The target is the flagellar secretion chaperone FliS from Chlamydiia.

Target sequence: MTEKNPFSKTYKKQQIESASPGELVILLYDGAIDYLTKAQNALQEDGIDRIEKFHNNLISCQNIITELTASLDMEKGGEIAKNLFRLYDFMYRKLVSANLEKNNEDLSSIKNMLVQLRDAWMKVVGKEMGKTDSQSAQSTIANLDLQG

Starting minibinder sequence: MSEEIRRLMAKILALLDDFDDDDDDEEKFEELIELLEELREKAEEDEDEEEREFYEIIDEITEAMSSNPNEPPESQRILKAILAAIIEFMILS

Predicted starting complex, target first:
């Protein structure tokens, strides 16, 4: 798809490609949390398209969980990558079930898990050096030296 | 889940929440490991498949933290967050 401003597309592509792994992870968490919130709200609203909105928002959240899973460095990430993979798989399976049943009951718990993980990553990326220097964010995930 | 295990989980969760700004408290870290190992020993009762998977994650993280106490603070923060997320989910479910 062509964008309205070629310069804007080029700048955005370069920004994304130069973003640190930690910054990308936080953006993904924020997106997943947002889609879960929208899904929860969709079932509570009056509207002919409530179920379609619930479905679409959950699918979008599931796609983000897949991106988070695919971003794991299973060779260098050690115990963090291993255990995050299992937790993401659990979240994905719960979201599939919630979507099939049109059931809102587990979404708050899954969202809370994502918020807790996101807050921990925020502190890692925004550590005291990160308040004054964004370069440490570029090395955060790559410097998680849990295995060789 | 037995009431003894639930109380142990609540104690672990409370301790995890207390770690946010006190990364160099060796006694607090040792207490955390001791509680997690106690949970490991008590959690061999018959659980459903979901709870068993969570206990396996908890066990693997406990082993990683106890085997490498010099782990970077950033790595330990993420591991503790995984523990807190799982334990809180188990208490509420």
């Amino acid at each position: 798809m062509t964008e309205k401003n070629p310069f804007s597309k080029t700048y955005k592509k370069q920004q994304i490609e130069s973003a640190s792994p930690g910054e990308l992870v936080i953006l993904l968490y924020d997106g997943a949390i947002d889609y879960l919130t929208k899904a929860q709200n969709a079932l509570q609203e009056d509207g002919i398209d409530r179920i379609e909105k619930f479905h679409n928002n959950l699918i979008s959240c599931q796609n983000i969980i897949t991106e988070l899973t695919a971003s794991l460095d299973m060779e260098k990430g050690g115990e963090i990558a291993k255990n995050l993979f299992r937790l993401y798989d659990f979240m994905y399976r719960k979201l599939v079930s919630a979507n099939l049943e049109k059931n809102n009951e587990d979404l708050s718990s899954i969202k809370n898990m994502l918020v807790q993980l996101r807050d921990a990553w925020m502190k890692v990326v925004g550590k005291e050096m990160g308040k004054t220097d964004s370069q440490s964010a570029q090395s955060t995930i790559a410097n998680l030296d849990l295995q060789g | 889940m037995s009431e003894e295990i639930r109380r142990l989980m609540a104690k672990i969760l409370a301790l995890l929440d207390d770690f946010d700004d006190d990364d160099d408290d060796e006694e607090k870290f040792e207490e955390l490991i001791e509680l997690l190992e106690e949970l490991r020993e008590k959690a061999e009762e018959d659980e459903d498949e979901e709870e068993r998977e969570f206990y396996e994650i908890i066990d693997e993280i406990t082993e990683a933290m106890s085997s490498n106490p010099n782990e970077p603070p950033e790595s330990q923060r993420i591991l503790k967050a995984i523990l807190a997320a799982i334990i809180e989910f188990m208490i509420l479910s």

All structures and binding changes come from a structure prediction model's assessment of each variant and are not measured.

The first candidate changes the binder from E to M at position 71, E to S at 74, R to M at 77 and F to I at 89. Predicted binding is reduced, so the starting design remains the reference, the best design so far. In binder helix 4, S74 loses target K127 and M77 loses target A120, while I89 keeps the same partners. Loop position 71 makes no stable contact either way. Thinner packing may be responsible, but no substitution is isolated.

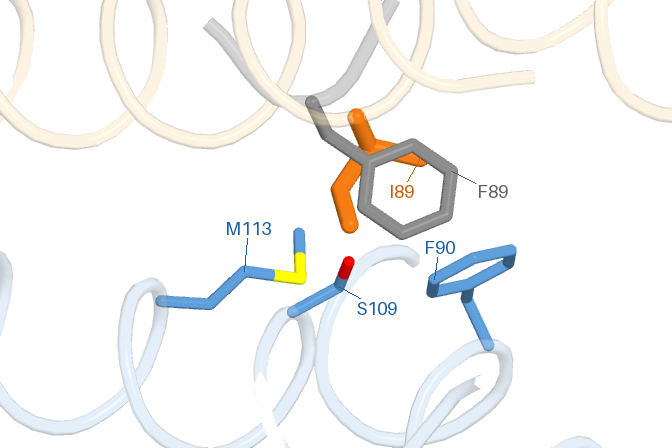
F (gray) to I (orange) at binder position 89, with target F90, S109 and M113 in blue. Each close-up shows one of several predicted models, with close polar atoms joined by dashes; the text follows the consensus of the predictions, so the two can differ.

F to W at position 54, in helix 3, makes the binder far less likely to bind, by the model. The larger ring keeps target F90 and reaches L87, but binder E50 loses both its packing against target F90 and its salt bridge to K94. Tryptophan may crowd this site and displace its neighbor.

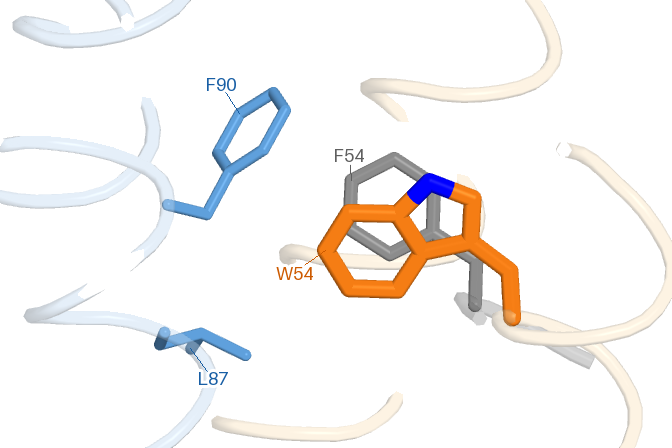
F to W at position 54, with target L87 and F90.

The next candidate pairs A to I at position 84 with F to Y at 89, and predicted binding is improved. I84 rests against target Q116, which alanine only grazed, and Y89 retains target F90, S109 and M113. Binder F54 also reaches M113, although binder A85 and E88 lose hydrogen bonds to Q116. Added packing plausibly outweighs that loss, but neither helix 4 substitution can be credited alone. This candidate becomes the reference.

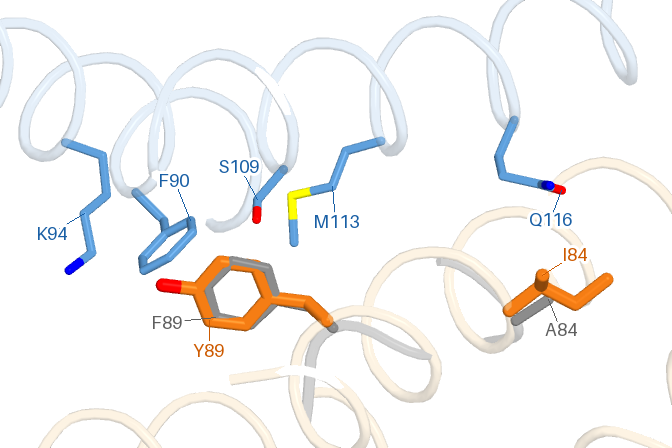
F to Y at position 89 and A to I at 84, with target F90, K94, S109, M113 and Q116.

Combining I to T at position 57, E to S at 74, I to V at 82 and Y to H at 89 is expected to reduce affinity greatly. The model cannot place this binder reliably, so its contacts are unknown. In the reference, these positions cover target N83, L84, R86, F90, S109, M113 and V124. Shrinking all four probably removes too much packing surface.

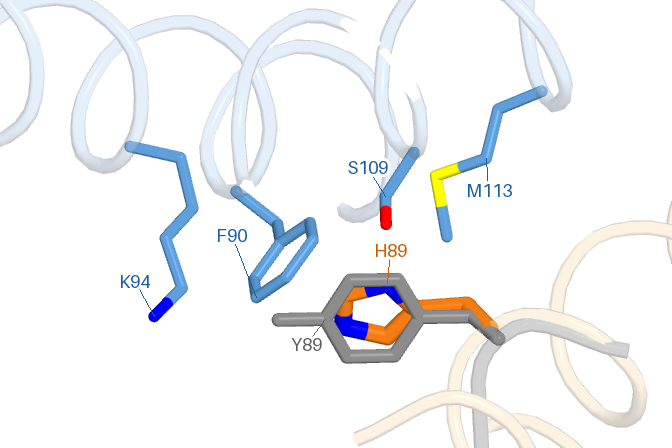
Y to H at position 89, laid onto the reference pose, with target F90, K94, S109 and M113.

With F to V at position 54, predicted binding is sharply reduced. Valine still meets target F90 but not M113, and binder E50 no longer lies against F90. Hydrogen bonds gained by binder E88 do not compensate. Valine may be too short here, and its branching near the backbone suits helices poorly.

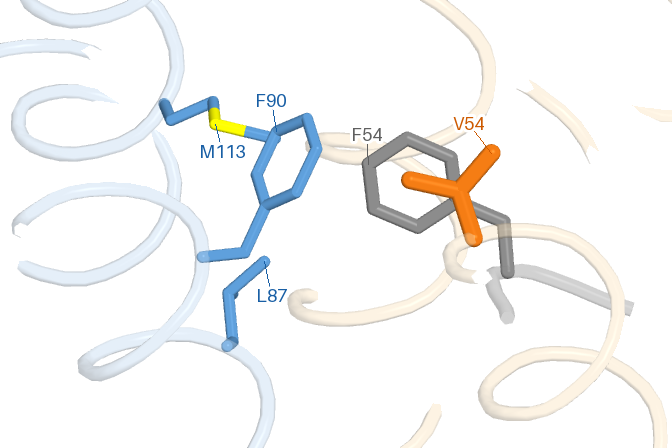
F to V at position 54, with target L87, F90 and M113.

L to A at position 92, at the end of helix 4, is expected to enhance affinity and is carried into the reference. Leucine has no lasting target contact, and alanine only brushes target S109. The contacts do not explain the gain.

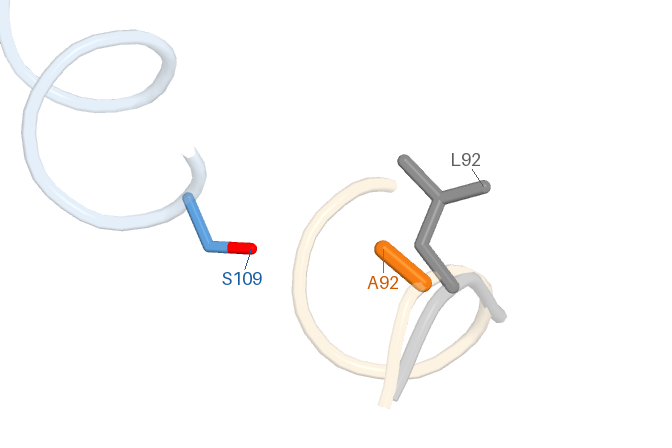
L to A at position 92, with target S109.

S to A at position 75 together with I to M at 82 leaves predicted binding essentially unchanged. A75 settles against target L144, which serine only skimmed. M82 keeps target L84 and adds I80, N83 and L87. The cost of ordering a flexible methionine may offset its wider reach. The reference stands.

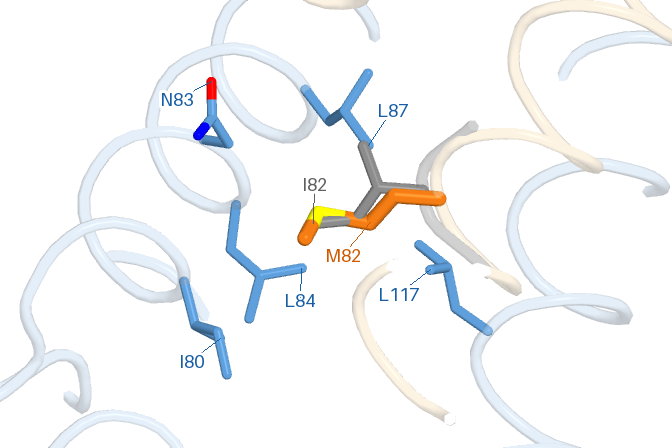
I to M at position 82, with target I80, N83, L84, L87 and L117.

A candidate carrying F to L at position 54, E to S at 60, P to S at 72 and S to H at 93 is more likely to bind, by the model, and becomes the reference. In helix 3, S60 gives up salt bridges to target K82 and R86, but escapes the like charge of target E79 and hydrogen bonds to N83. The terminal H93 gains a hydrogen bond to target D106, while loop position 72 still has no regular partner. L54 keeps target F90 without M113, suggesting that losing M113 does not alone explain the valine result. The new polar contacts may help, though individual contributions cannot be separated.

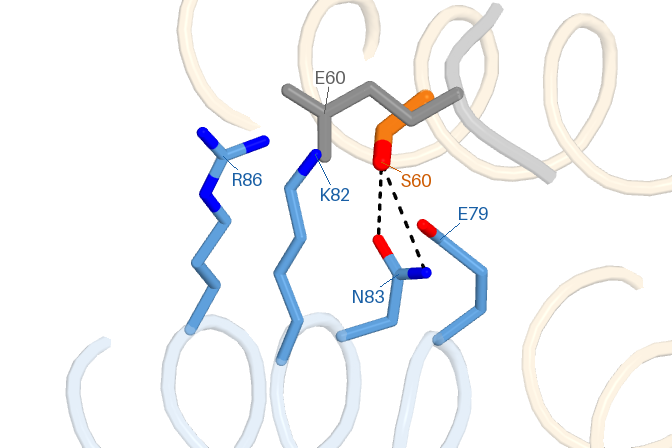
E to S at position 60, with target E79, K82, N83 and R86.

Predicted binding is about the same after D to S at position 20 and I to L at 57, and neither is kept. Position 20, in helix 1, has no persistent target contact with either residue. L57 retains target N83 and R86 and adds L87, while binder I86 loses L87, so one contact appears to replace another.

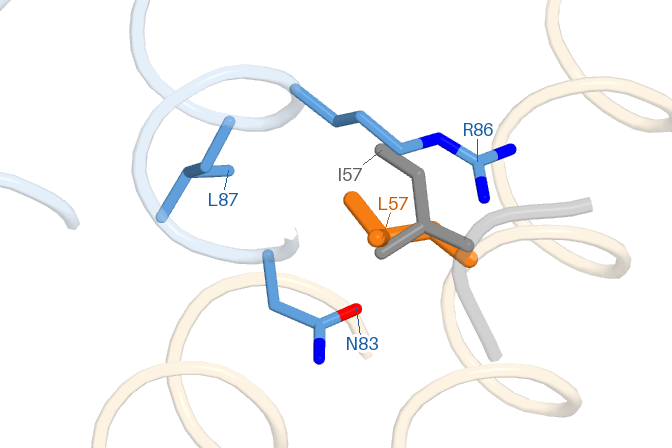
I to L at position 57, with target N83, R86 and L87.

A to V at position 64 with I to M at 82 has no clear effect on expected affinity. Valine lies against target E79, as alanine does. M82 adds target L87, but binder I57 loses target N83 and binder I78 loses target I80. Packing seems merely redistributed, and the reference is retained.

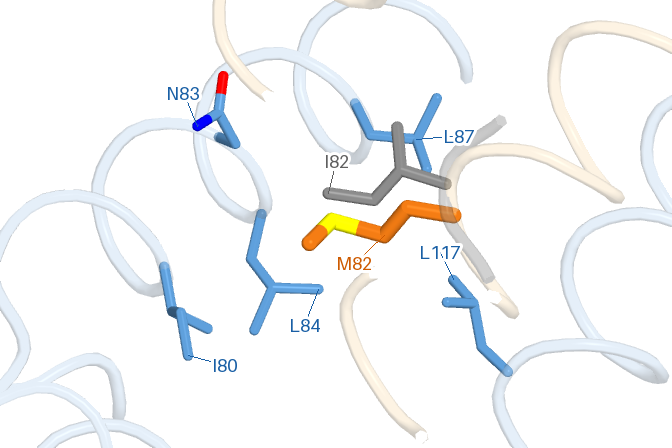
I to M at position 82, shown with target I80, N83, L84 and L87.

When I to M at position 82 accompanies I to S at 87, predicted binding is unchanged. Binder position 87 does not steadily engage the target before or after. M82 again reaches target L87 as binder I57 loses target N83. Methionine thus shows no advantage in three different pairings, and the reference keeps both isoleucines.

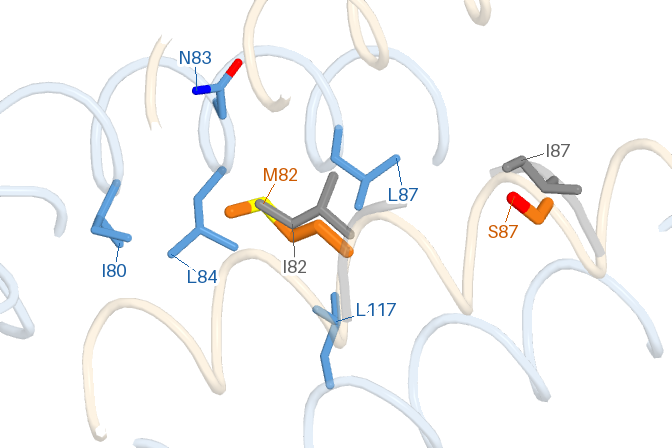
I to M at position 82 and I to S at 87, with target I80, N83, L84 and L87.

I to L at position 57, on its own, gives a candidate about as likely to bind as the reference, by the model. Leucine again takes over target L87 from binder I86, and binder Y89 loses target I110. Either aliphatic side chain appears to fit, and I57 stays.

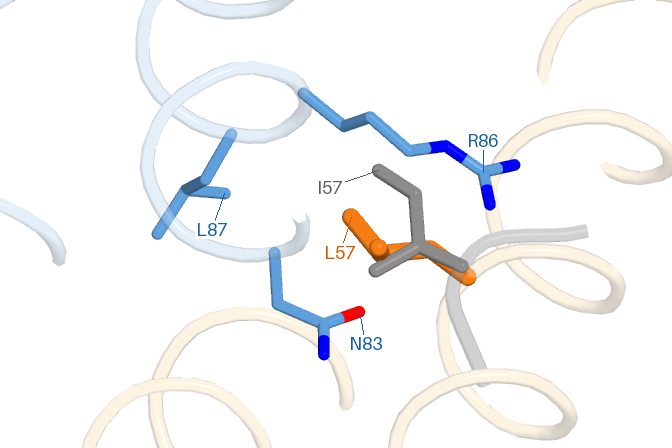
I to L at position 57, beside target N83, R86 and L87.

The next candidate introduces E to Y at position 53, I to W at 57, A to K at 64 and E to F at 74. Predicted binding is reduced, and none is adopted. Y53 and W57 hydrogen bond to target R86 and N83, respectively, K64 forms a salt bridge with target E79, and F74 adds target W121. However, the salt bridge from binder E53 to target R93 disappears, and binder S60 and I86 lose target N83 and L87. The bulkier residues may disrupt more useful contacts than they create.

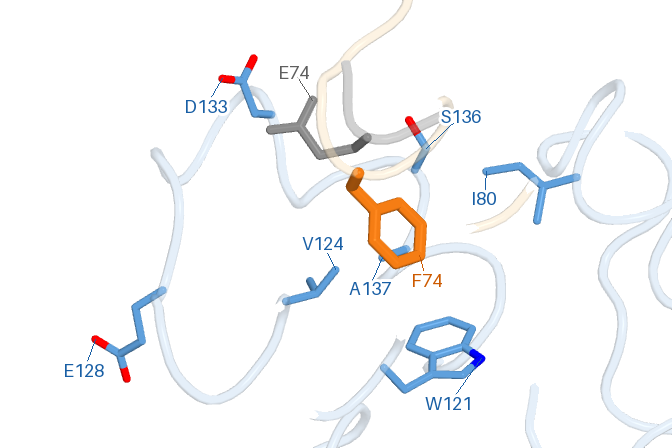
E to F at position 74, with target residues including W121, V124 and E128.

E to Y at position 88 leaves expected affinity about level and is not carried forward. Glutamate hydrogen bonds to target N112 and Q116, whereas tyrosine makes only glancing contact with them. Those bonds may contribute little, perhaps because water can satisfy the same groups.

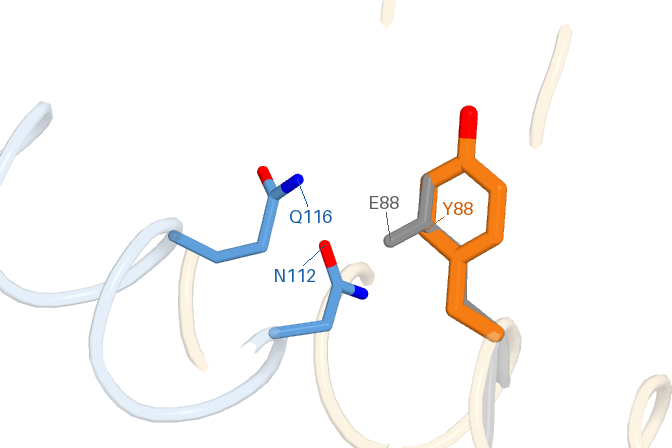
E to Y at position 88, with target N112 and Q116.

With D to S at position 20 and S to A at 75, predicted binding is unchanged, as is the reference. S20 has no consistent partner, and A75 only skims target I80, as serine does, and T140. Both positions appear peripheral.

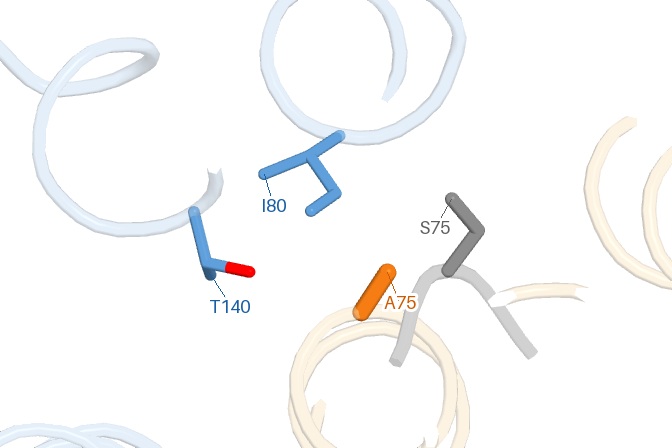
S to A at position 75, with target I80 and T140.

The best design overall is the eighth candidate, whose predicted binding is greatly improved over the start. It carries F to L at position 54, E to S at 60, P to S at 72, A to I at 84, F to Y at 89, L to A at 92 and S to H at 93.

Final sequence: MSEEIRRLMAKILALLDDFDDDDDDEEKFEELIELLEELREKAEEDEDEEERELYEIIDSITEAMSSNPNESPESQRILKAILIAIIEYMIAH

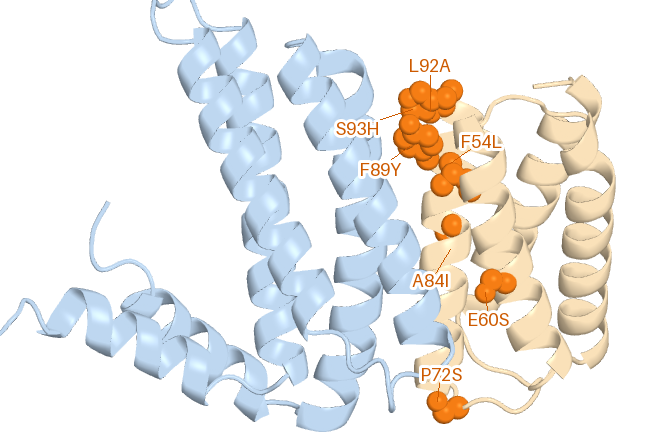
The final complex, with the target pale blue, the binder pale orange and substituted side chains as orange spheres.

Against FliS, the predictions favor a mostly nonpolar face on binder helices 3 and 4. Aliphatic I57, I61, I78, L79, I82 and I86 cover target I80, N83, L84, R86 and L87, with I78 extending to target A120, W121 and V124. Beside target F90, the favored design has leucine at 54 and tyrosine at 89, whose ring also meets target M113 and which hydrogen bonds to target K94. Isoleucine at 84 covers target Q116, and alanine is preferred to leucine at 92.

Around this face, the favored design pairs binder E50 and E53 with target K94 and R93, and hydrogen bonds binder S60 and H93 to target N83 and D106, although none of these is tested alone. The predictions disfavor tryptophan or valine at 54, shrinking several interface residues together, and introducing several bulky ones at once. Extra reach from 57 or 82 brings no predicted gain, so a new contact is best judged alongside those its neighbors lose.